The target was the putative nucleotidyltransferase substrate binding domain-containing protein from Meiothermus.

Target sequence: MARSALVWTPPLGLLGRIHWEDGRVNLKKGGIAAIVGLARVYALEAGSLARPTLERLRAATQARLLPPGEAEDLSEAFLFLSQLRLRHQLTALLRNQTLSNRVAQAALSPREQQMLRQVFLLIRRAQHNLAARFRLQA

Starting nanobody, numbered sequentially along the chain: EVQLVESGGGLVQPGGSLRLSCAASGGTSDTDLTGWFRQAPGKEREFVAAIFLLLDTTAYADSVKGRFTISADNSKNTAYLQMNSLKPEDTAVYYCAKIDLDFDVDWGQGTLVTVSS

Folding the sequences together gives this model.
């Protein structure tokens, strides 16, 4: 299901700036779930039975479906987003607070915000590349 | 649909040890957070420990730090809670949980731990 990897685009506005809704950004939609979906599609194309996301990306590189540089960038992006999500979720759990995929801008350092923007730009490019490939092979 | 089955509960004296297991069946994901929660009679369910295998990260409530250890065996889809130096205030029903990206929580049925003389 190649289209499922493209359902949620990253929350970027004009000039590639993060679009904050009520001072928050969703790490799942257009983030973690997008990378999981991309990895799944590429692994299926590679004929791989791998299930972990990082193994799927490696399988895509081994099958020459994904350049090694892009696979490494997506892997690092996946780990970065997962670290932010984990910090947010564990903080909420320790405080008996409602869980959410939306992280406040104020909870991110300026460096983390800059990294997050680069991660979203990377995902958008990867989704574009997959969409082009899927149409050529459908 | 993930089904979670806890085991290992029972009666133990203060200072004793127990090991809880949580066997998962059905669909699991490398983005799932696995945790243990507990609920004593008349109290709210509280967080005990969590493990996130993707990042090899664990977290513990302050009340159990240094006494409890969470671990997992991914090949068996099983998480463990090693409970040492047990105290009467650790008496509770212990629940295993899987928390996905949508924060849907799959709960086990619970296993009773009683710490009493």
């Amino acid at each position: 299901m190649a289209r499922s990897a493209l359902v949620w685009t990253p929350p970027l506005g004009l000039l590639g700036r993060i679009h904050w809704e009520d001072g928050r950004v969703n790490l799942k939609k257009g983030g973690i779930a997008a990378i999981v979906g991309l990895a799944r599609v590429y692994a299926l194309e590679a004929g791989s039975l791998a299930r972990p996301t990082l193994e799927r990306l490696r399988a895509a590189t081994q099958a020459r479906l994904l350049p090694p540089g892009e696979a490494e960038d997506l892997s690092e992006a996946f780990l970065f987003l997962s670290q932010l999500r984990l910090r947010h979720q564990l903080t909420a759990l320790l405080r008996n607070q409602t869980l959410s995929n939306r992280v406040a801008q104020a909870a991110l350092s300026p460096r983390e915000q800059q990294m997050l923007r680069q991660v979203f730009l990377l995902i958008r490019r990867a989704q574009h590349n997959l969409a082009a490939r899927f149409r050529l092979q459908a | 649909e993930v089904q979670l089955v806890e085991s290992g509960g029972g009666l133990v004296q203060p200072g004793g040890s127990l090991r809880l297991s949580c066997a998962a069946s059905g669909g699991t994901s490398d983005t799932d957070l696995t945790g243990w929660f507990r609920q004593a009679p008349g109290k709210e369910r509280e967080f005990v420990a969590a493990i996130f295998l993707l990042l090899d990260t664990t977290a513990y409530a302050d009340s159990v730090k240094g006494r409890f250890t969470i671990s997992a065996d991914n090949s068996k889809n099983t998480a463990y809670l090693q409970m040492n130096s047990l105290k009467p205030e650790d008496t509770a029903v212990y629940y295993c949980a899987k928390i996905d990206l949508d924060f849907d929580v799959d709960w086990g049925q619970g296993t009773l731990v009683t710490v009493s003389s």

All structures and effects on binding described here were computed predictions, not laboratory measurements.

## Mutant 1: Asp30Thr

The predicted outcome of Asp30Thr, with the starting nanobody as the template, was a loss of binding. In CDR1, Asp30 had hydrogen-bonded to both the backbone and the side chain of target Thr53. Threonine made no lasting contact, probably because its short, neutral side chain could not stand in for a carboxylate.

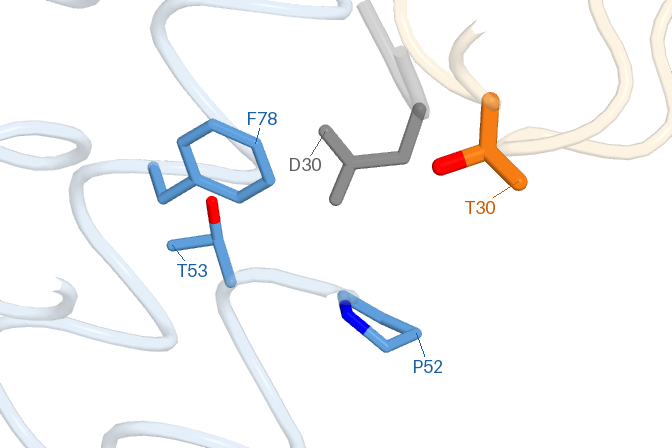
Asp30Thr, with the old side chain in gray, the new one in orange, and target Pro52, Thr53 and Phe78 in blue. In every panel, a dashed line is a polar contact in that particular model; some don't hold up in repeat predictions, and the text doesn't count them.

## Mutant 2: Thr28Trp, Asp30Gln, Ala50Asp

The expected effect of Thr28Trp, Asp30Gln and Ala50Asp on affinity was strongly detrimental. In the template, the Thr28 backbone bonded to target Arg51, Asp30 held target Thr53, and Ala50 in CDR2 grazed target Leu90. The mutant could not be placed reliably on the target, so its contacts were unknown and no single substitution could be blamed.

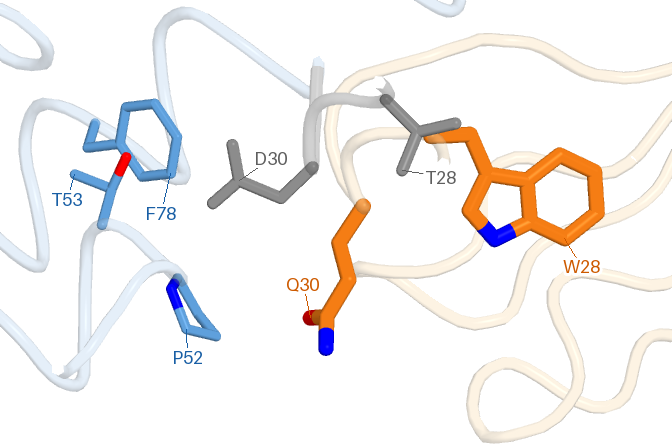
Asp30Gln and Thr28Trp, overlaid on the template's pose beside target Pro52, Thr53 and Phe78.

## Mutant 3: Asp30His, Phe52Leu, Leu54Met

Between the template and the Asp30His, Phe52Leu, Leu54Met mutant, the better predicted binder was the template, by far. Besides removing the carboxylate at target Thr53, the substitutions altered two hydrophobic CDR2 contacts: Phe52 with target Leu86, and Leu54 with target Phe78 and Leu79. No trustworthy complex emerged to show which mattered most.

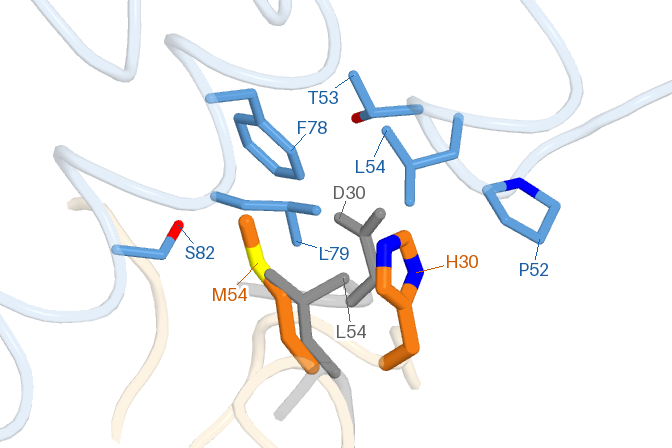
Leu54Met and Asp30His, overlaid on the template's pose near target Thr53, Phe78 and Leu79.

## Mutant 4: Asp30Ser

Judged against the template, the Asp30Ser mutant's modelled hold on the target was looser. Serine lost the hydrogen bonds to target Thr53 and found no stable replacement. As with threonine, a short hydroxyl side chain appeared to be a poor substitute for the acid.

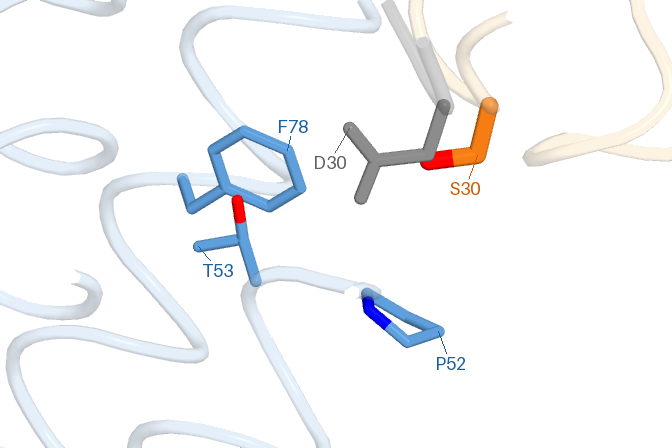
Asp30Ser beside target Pro52, Thr53 and Phe78.

## Mutant 5: Phe52Val, Leu101Phe, Asp102Gly

Phe52Val, Leu101Phe and Asp102Gly together produced a large loss of predicted binding. Val52 still met target Leu86. In CDR3, Phe101 kept leucine's packing against target Lys28, Ile32 and Arg85 and added Leu27, but lacked its backbone bond to target Asn101. Gly102 gave up the salt bridge to target Lys28, and binder Asp30 lost a bond to target Thr53. The missing charge pair was a plausible cost, though it was not tested alone.

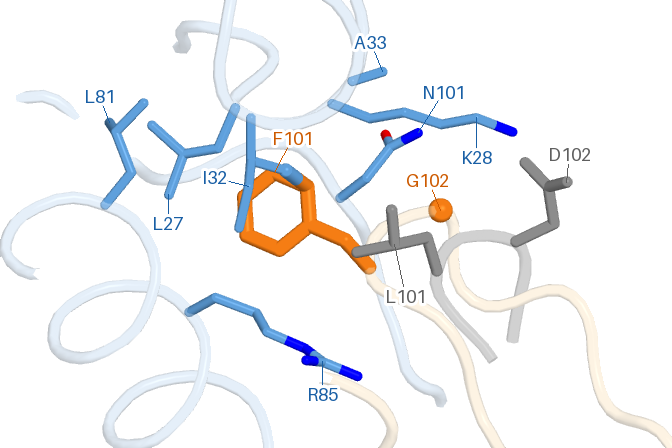
Leu101Phe and Asp102Gly among target Leu27, Lys28, Ile32, Arg85 and Asn101.

## Mutant 6: Asp100Tyr

No real effect on affinity was expected from Asp100Tyr, and it was not kept. Asp100 in CDR3 had only brushed target Arg85 and Gln89, and tyrosine only brushed Arg85. Elsewhere, binder Asp30 gained packing while Leu33 left target Leu90. Tolerance of so different a residue suggested that the side chain at position 100 contributed little.

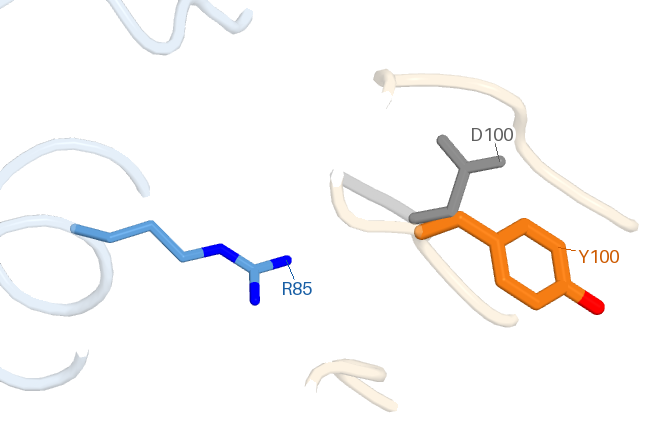
Asp100Tyr next to target Arg85.

## Mutant 7: Asp30Leu

Of the template and the Asp30Leu mutant, the template was predicted to bind far better. Leucine is close to aspartate in size, but its side chain cannot form the hydrogen bonds to target Thr53, and the mutant had no dependable binding orientation. This pointed to a need for polar chemistry at position 30.

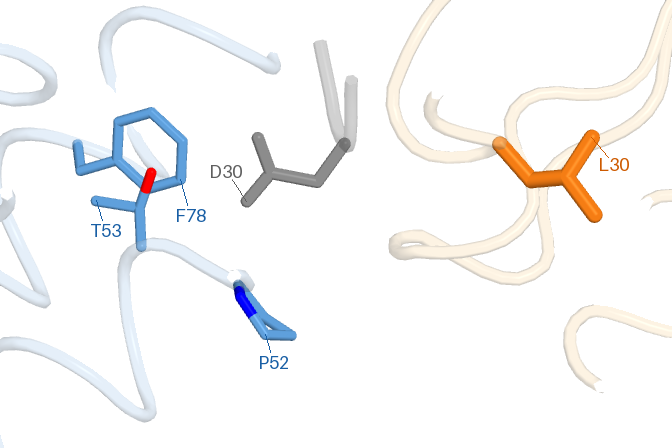
Asp30Leu, overlaid on the template's pose beside target Pro52, Thr53 and Phe78.

## Mutant 8: Thr31Ala, Phe103Gly, Val105Ile

With Thr31Ala, Phe103Gly and Val105Ile, the computed hold on the target was firmer, and this mutant became the template. Ala31 in CDR1 kept the backbone bond to target Arg85 but lost threonine's packing against Phe78. In CDR3, Phe103 had lain against target Gln89, Leu99, Ser100 and Asn101, a patch that glycine scarcely reached. Ile105 met target Leu99, whereas valine had made no stable contact.

New hydrogen bonds also ran from the backbone of binder Ile99 to target Arg85, and from those of Asp100 and Leu101 to target Gln89. Removing the bulky ring may have let the loop settle closer, but the gain could be credited only to the substitutions together.

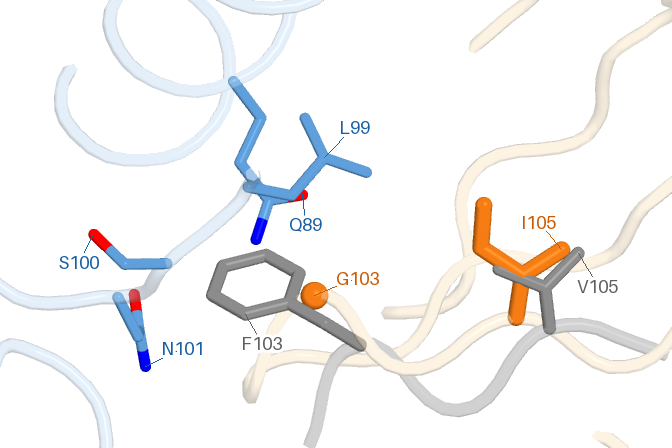
Phe103Gly and Val105Ile with target Gln89, Leu99, Ser100 and Asn101.

## Mutant 9: Leu55Ile

The predicted outcome of Leu55Ile was a large loss of binding. Leu55 in CDR2 had rested on Ser82, Gln83 and Leu86 of a target helix. Isoleucine kept the latter two but lost Ser82, and the binder's Asp100 backbone no longer bonded to target Gln89. Since the residues are isomers, shape was the likely cause: branching nearer the backbone may have spoiled the fit.

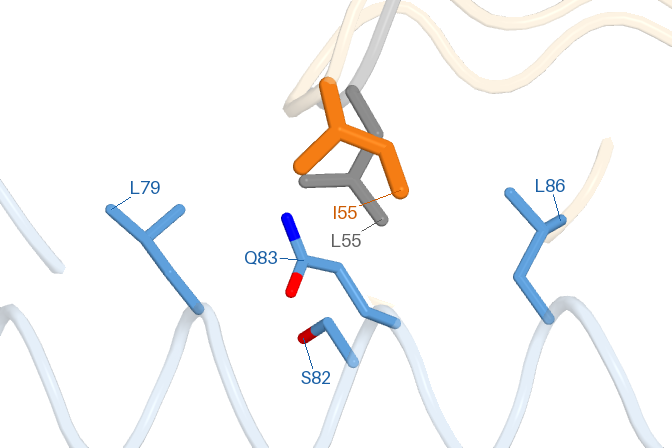
Leu55Ile against target Leu79, Ser82, Gln83 and Leu86.

## Mutant 10: Leu101Phe

Leu101Phe had essentially no effect on computed affinity and was not carried forward. The ring preserved packing with target Lys28, Ile32 and Arg85 and added Leu27 and Asn101, while the backbone bond to target Gln89 survived. Hydrogen bonds lost at binder Asp30 and Asp100 may have offset the extra packing. The site seemed to accept a larger hydrophobe without rewarding it.

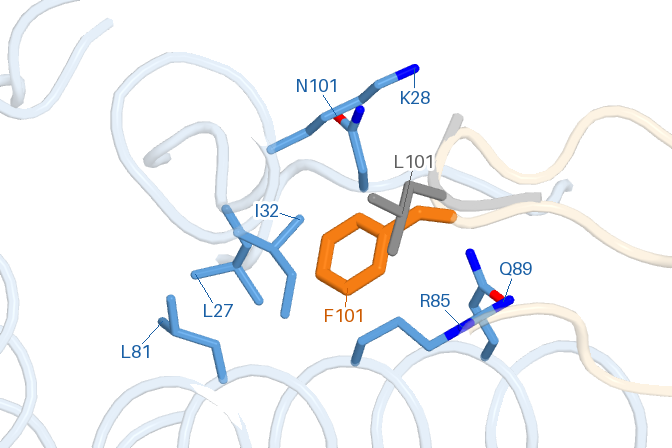
Leu101Phe among target Leu27, Lys28, Ile32, Arg85, Gln89 and Asn101.

## Mutant 11: Gly103Asn

Between the template and the Gly103Asn mutant, the better predicted binder was the mutant, which became the new template. Where glycine had hardly met the target, asparagine hydrogen-bonded to target Arg85, Gln89 and Asn101 and packed against Leu99. Binder Leu101 also gained contact with target Ala33 and a backbone bond to Arg85. An amide both donates and accepts hydrogen bonds, which probably suited this polar patch enough to outweigh bonds lost at binder Asp30 and Ala31.

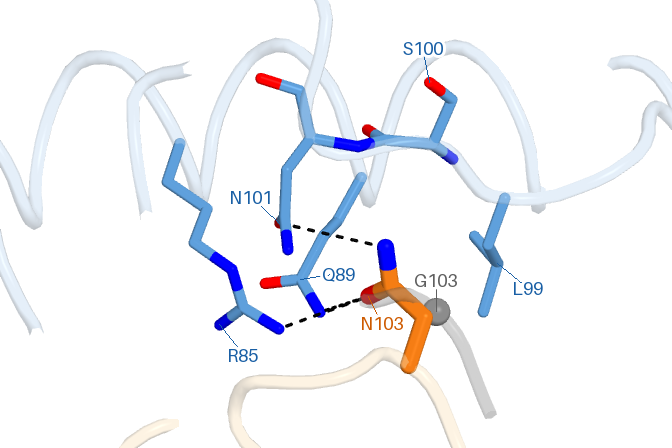
Gly103Asn with target Arg85, Gln89, Leu99 and Asn101.

## Mutant 12: Leu54Val, Leu101Phe, Asp102Ser

Against the template, the Leu54Val, Leu101Phe, Asp102Ser mutant's modelled grip was much looser. The shorter Val54 kept target Phe78 but lost Leu79. Phe101 retained leucine's packing without its backbone bonds, and Ser102 touched target Lys28 but could not form the salt bridge. Because Leu101Phe alone had been neutral on the previous template, the other two substitutions were the likelier causes, though neither was isolated.

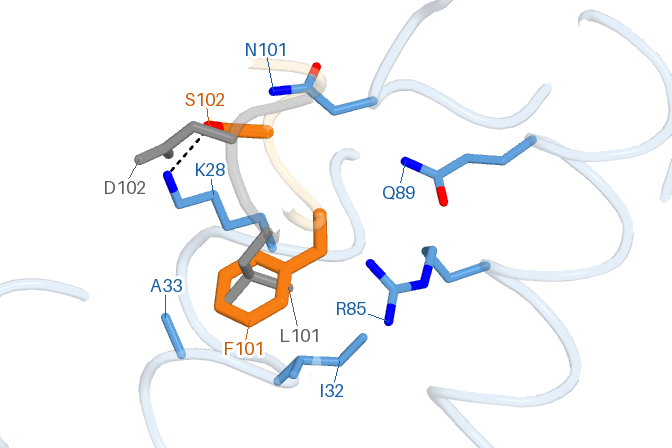
Leu101Phe and Asp102Ser near target Lys28, Ile32, Ala33 and Arg85.

## Mutant 13: Asn103Gln

Asn103Gln resulted in a large loss of predicted binding. Glutamine still bonded to target Asn101 and lay against Leu99 and Ser100, but the bonds to target Arg85 and Gln89 disappeared, as did binder Leu101's backbone bond to Arg85. The extra methylene apparently carried the same amide out of register with its partners.

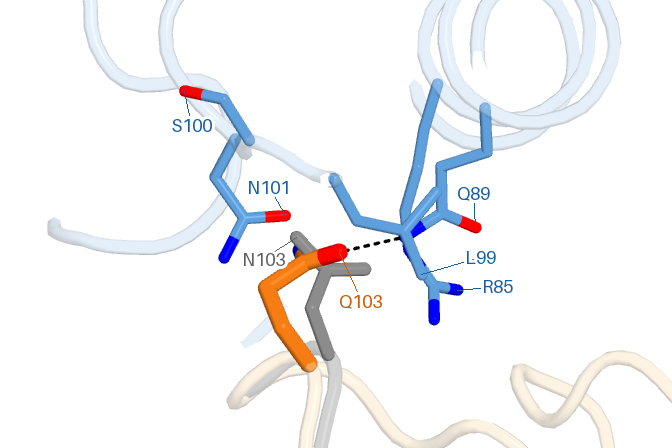
Asn103Gln with target Arg85, Gln89, Leu99, Ser100 and Asn101.

## Mutant 14: Leu55Arg

The expected effect of Leu55Arg on affinity was severely detrimental. Arginine gave up leucine's contacts with target Ser82, Gln83 and Leu86 and packed only against Leu79. A long, charged side chain seemed ill suited to the helical surface that leucine had covered.

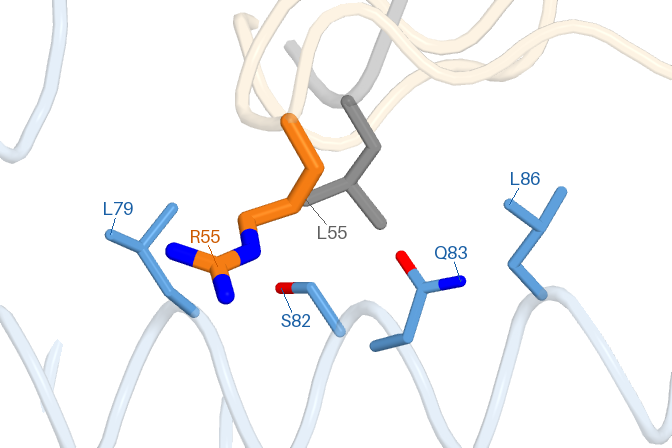
Leu55Arg beside target Leu79, Ser82, Gln83 and Leu86.

## Mutant 15: Leu54Val, Leu55Tyr, Asp100Arg

Of the template and the Leu54Val, Leu55Tyr, Asp100Arg mutant, the template was by far the stronger computed binder. Val54 exchanged target Phe78 and Leu79 for the target's own Leu54, while Tyr55 met target Leu79 and Gln83 but missed Ser82 and Leu86. Arg100 kept the backbone bond to target Arg85, although binder Asp102 lost its salt bridge. Disturbed CDR2 packing probably contributed, but could not be separated from the CDR3 changes.

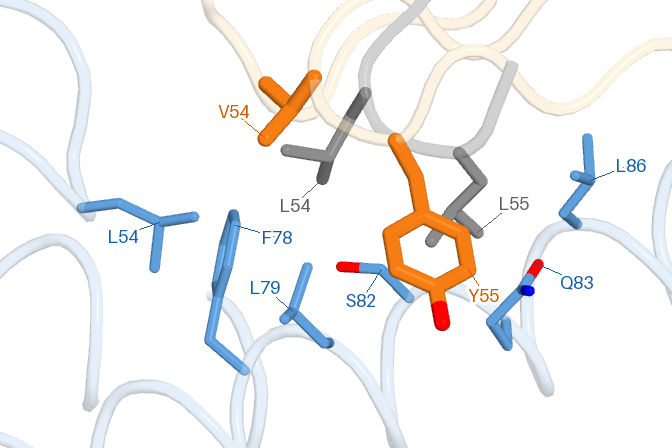
Leu55Tyr and Leu54Val with target Leu54, Phe78, Leu79, Ser82, Gln83 and Leu86.

## Mutant 16: Leu54Tyr

Compared with the template, the Leu54Tyr mutant was predicted to hold the target far more loosely. Tyrosine left target Phe78 and Leu79 for target Leu54. Binder Leu101 and Asn103 also lost hydrogen bonds, though CDR1 regained some. The ring may have been too large for leucine's site, shifting the rest of the interface.

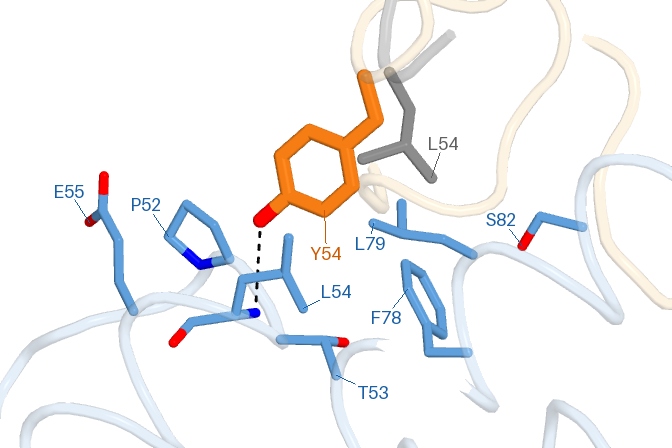
Leu54Tyr near target Thr53, Leu54, Phe78 and Leu79.

## Mutant 17: Thr57Val

The modelled outcome of Thr57Val was no real change in binding, so the template kept threonine. Either residue at this CDR2 position packed against target Leu86, suggesting that the hydroxyl was dispensable. Nearby, binder Phe52 gained contact with target Ser82, while binder Leu55 lost target Leu86.

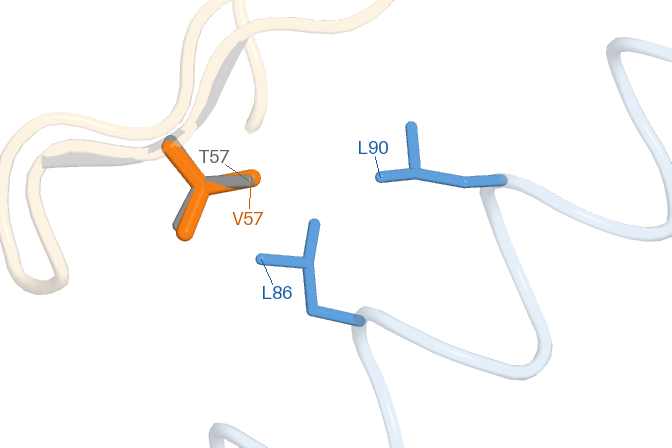
Thr57Val beside target Leu86 and Leu90.

## Mutant 18: Asp30Glu

The predicted effect of Asp30Glu on affinity was beneficial, and the substitution was kept. In this template, Asp30 bonded only to the backbone of target Thr53. Glutamate bonded to both its backbone and its side chain, and also packed against target Pro52 and Phe78. The added methylene probably gave the carboxylate better reach while supplying some nonpolar surface.

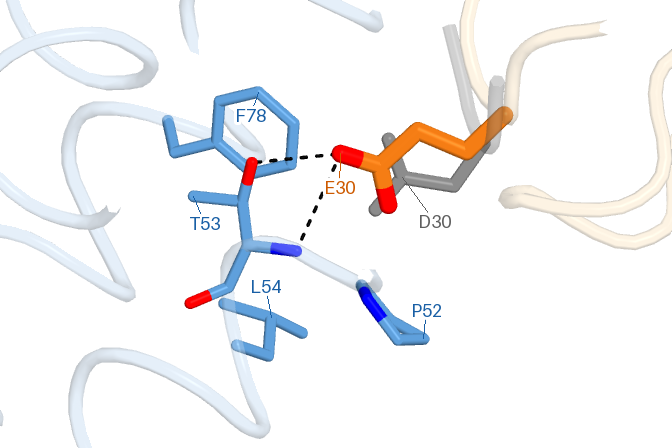
Asp30Glu with target Pro52, Thr53, Leu54 and Phe78.

## The best design and what the target wants

The best design carried Asp30Glu, Thr31Ala, Phe103Asn (by way of glycine) and Val105Ile. It was predicted to bind far better than the starting nanobody, with a confidently modelled interface.

Final sequence: EVQLVESGGGLVQPGGSLRLSCAASGGTSEADLTGWFRQAPGKEREFVAAIFLLLDTTAYADSVKGRFTISADNSKNTAYLQMNSLKPEDTAVYYCAKIDLDNDIDWGQGTLVTVSS

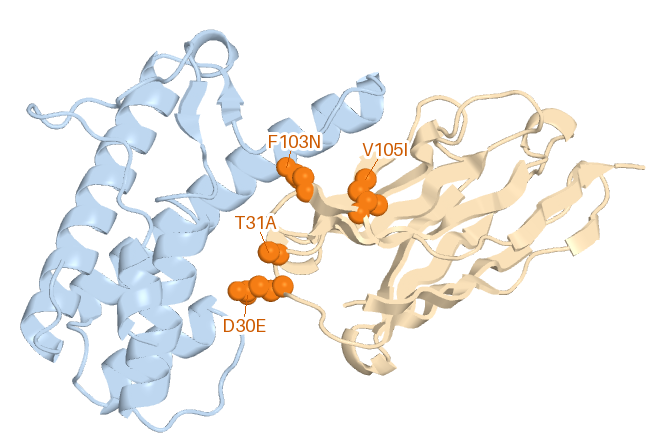
The whole final complex, with the target in pale blue, the binder in pale orange and the side chains that differ from the start as orange spheres.

The predictions favored an acid at binder position 30, facing target Thr53, with glutamate ahead of aspartate. Serine, threonine and especially leucine were residues to avoid there. At position 103 they favored asparagine, whose short amide linked target Arg85, Gln89 and Asn101, over glycine and well over glutamine.

In CDR2 they favored leucine at position 54, against target Phe78 and Leu79, and at position 55, against target Ser82, Gln83 and Leu86. Tyrosine at 54 and isoleucine or arginine at 55 were each very costly alone. Binder Leu33, Phe37, Phe47, Phe52, Ala59 and Ile99 extended the hydrophobic cover over target Leu86, Leu90, Leu93 and Leu94, although none was varied by itself.

Position 101 accepted leucine or phenylalanine against target Lys28, Ile32 and Arg85. Keeping Asp102 paired with target Lys28 looked prudent, though that evidence came only from combined substitutions. Valine at 57 and tyrosine at 100 left predicted binding about the same, suggesting some freedom at those positions.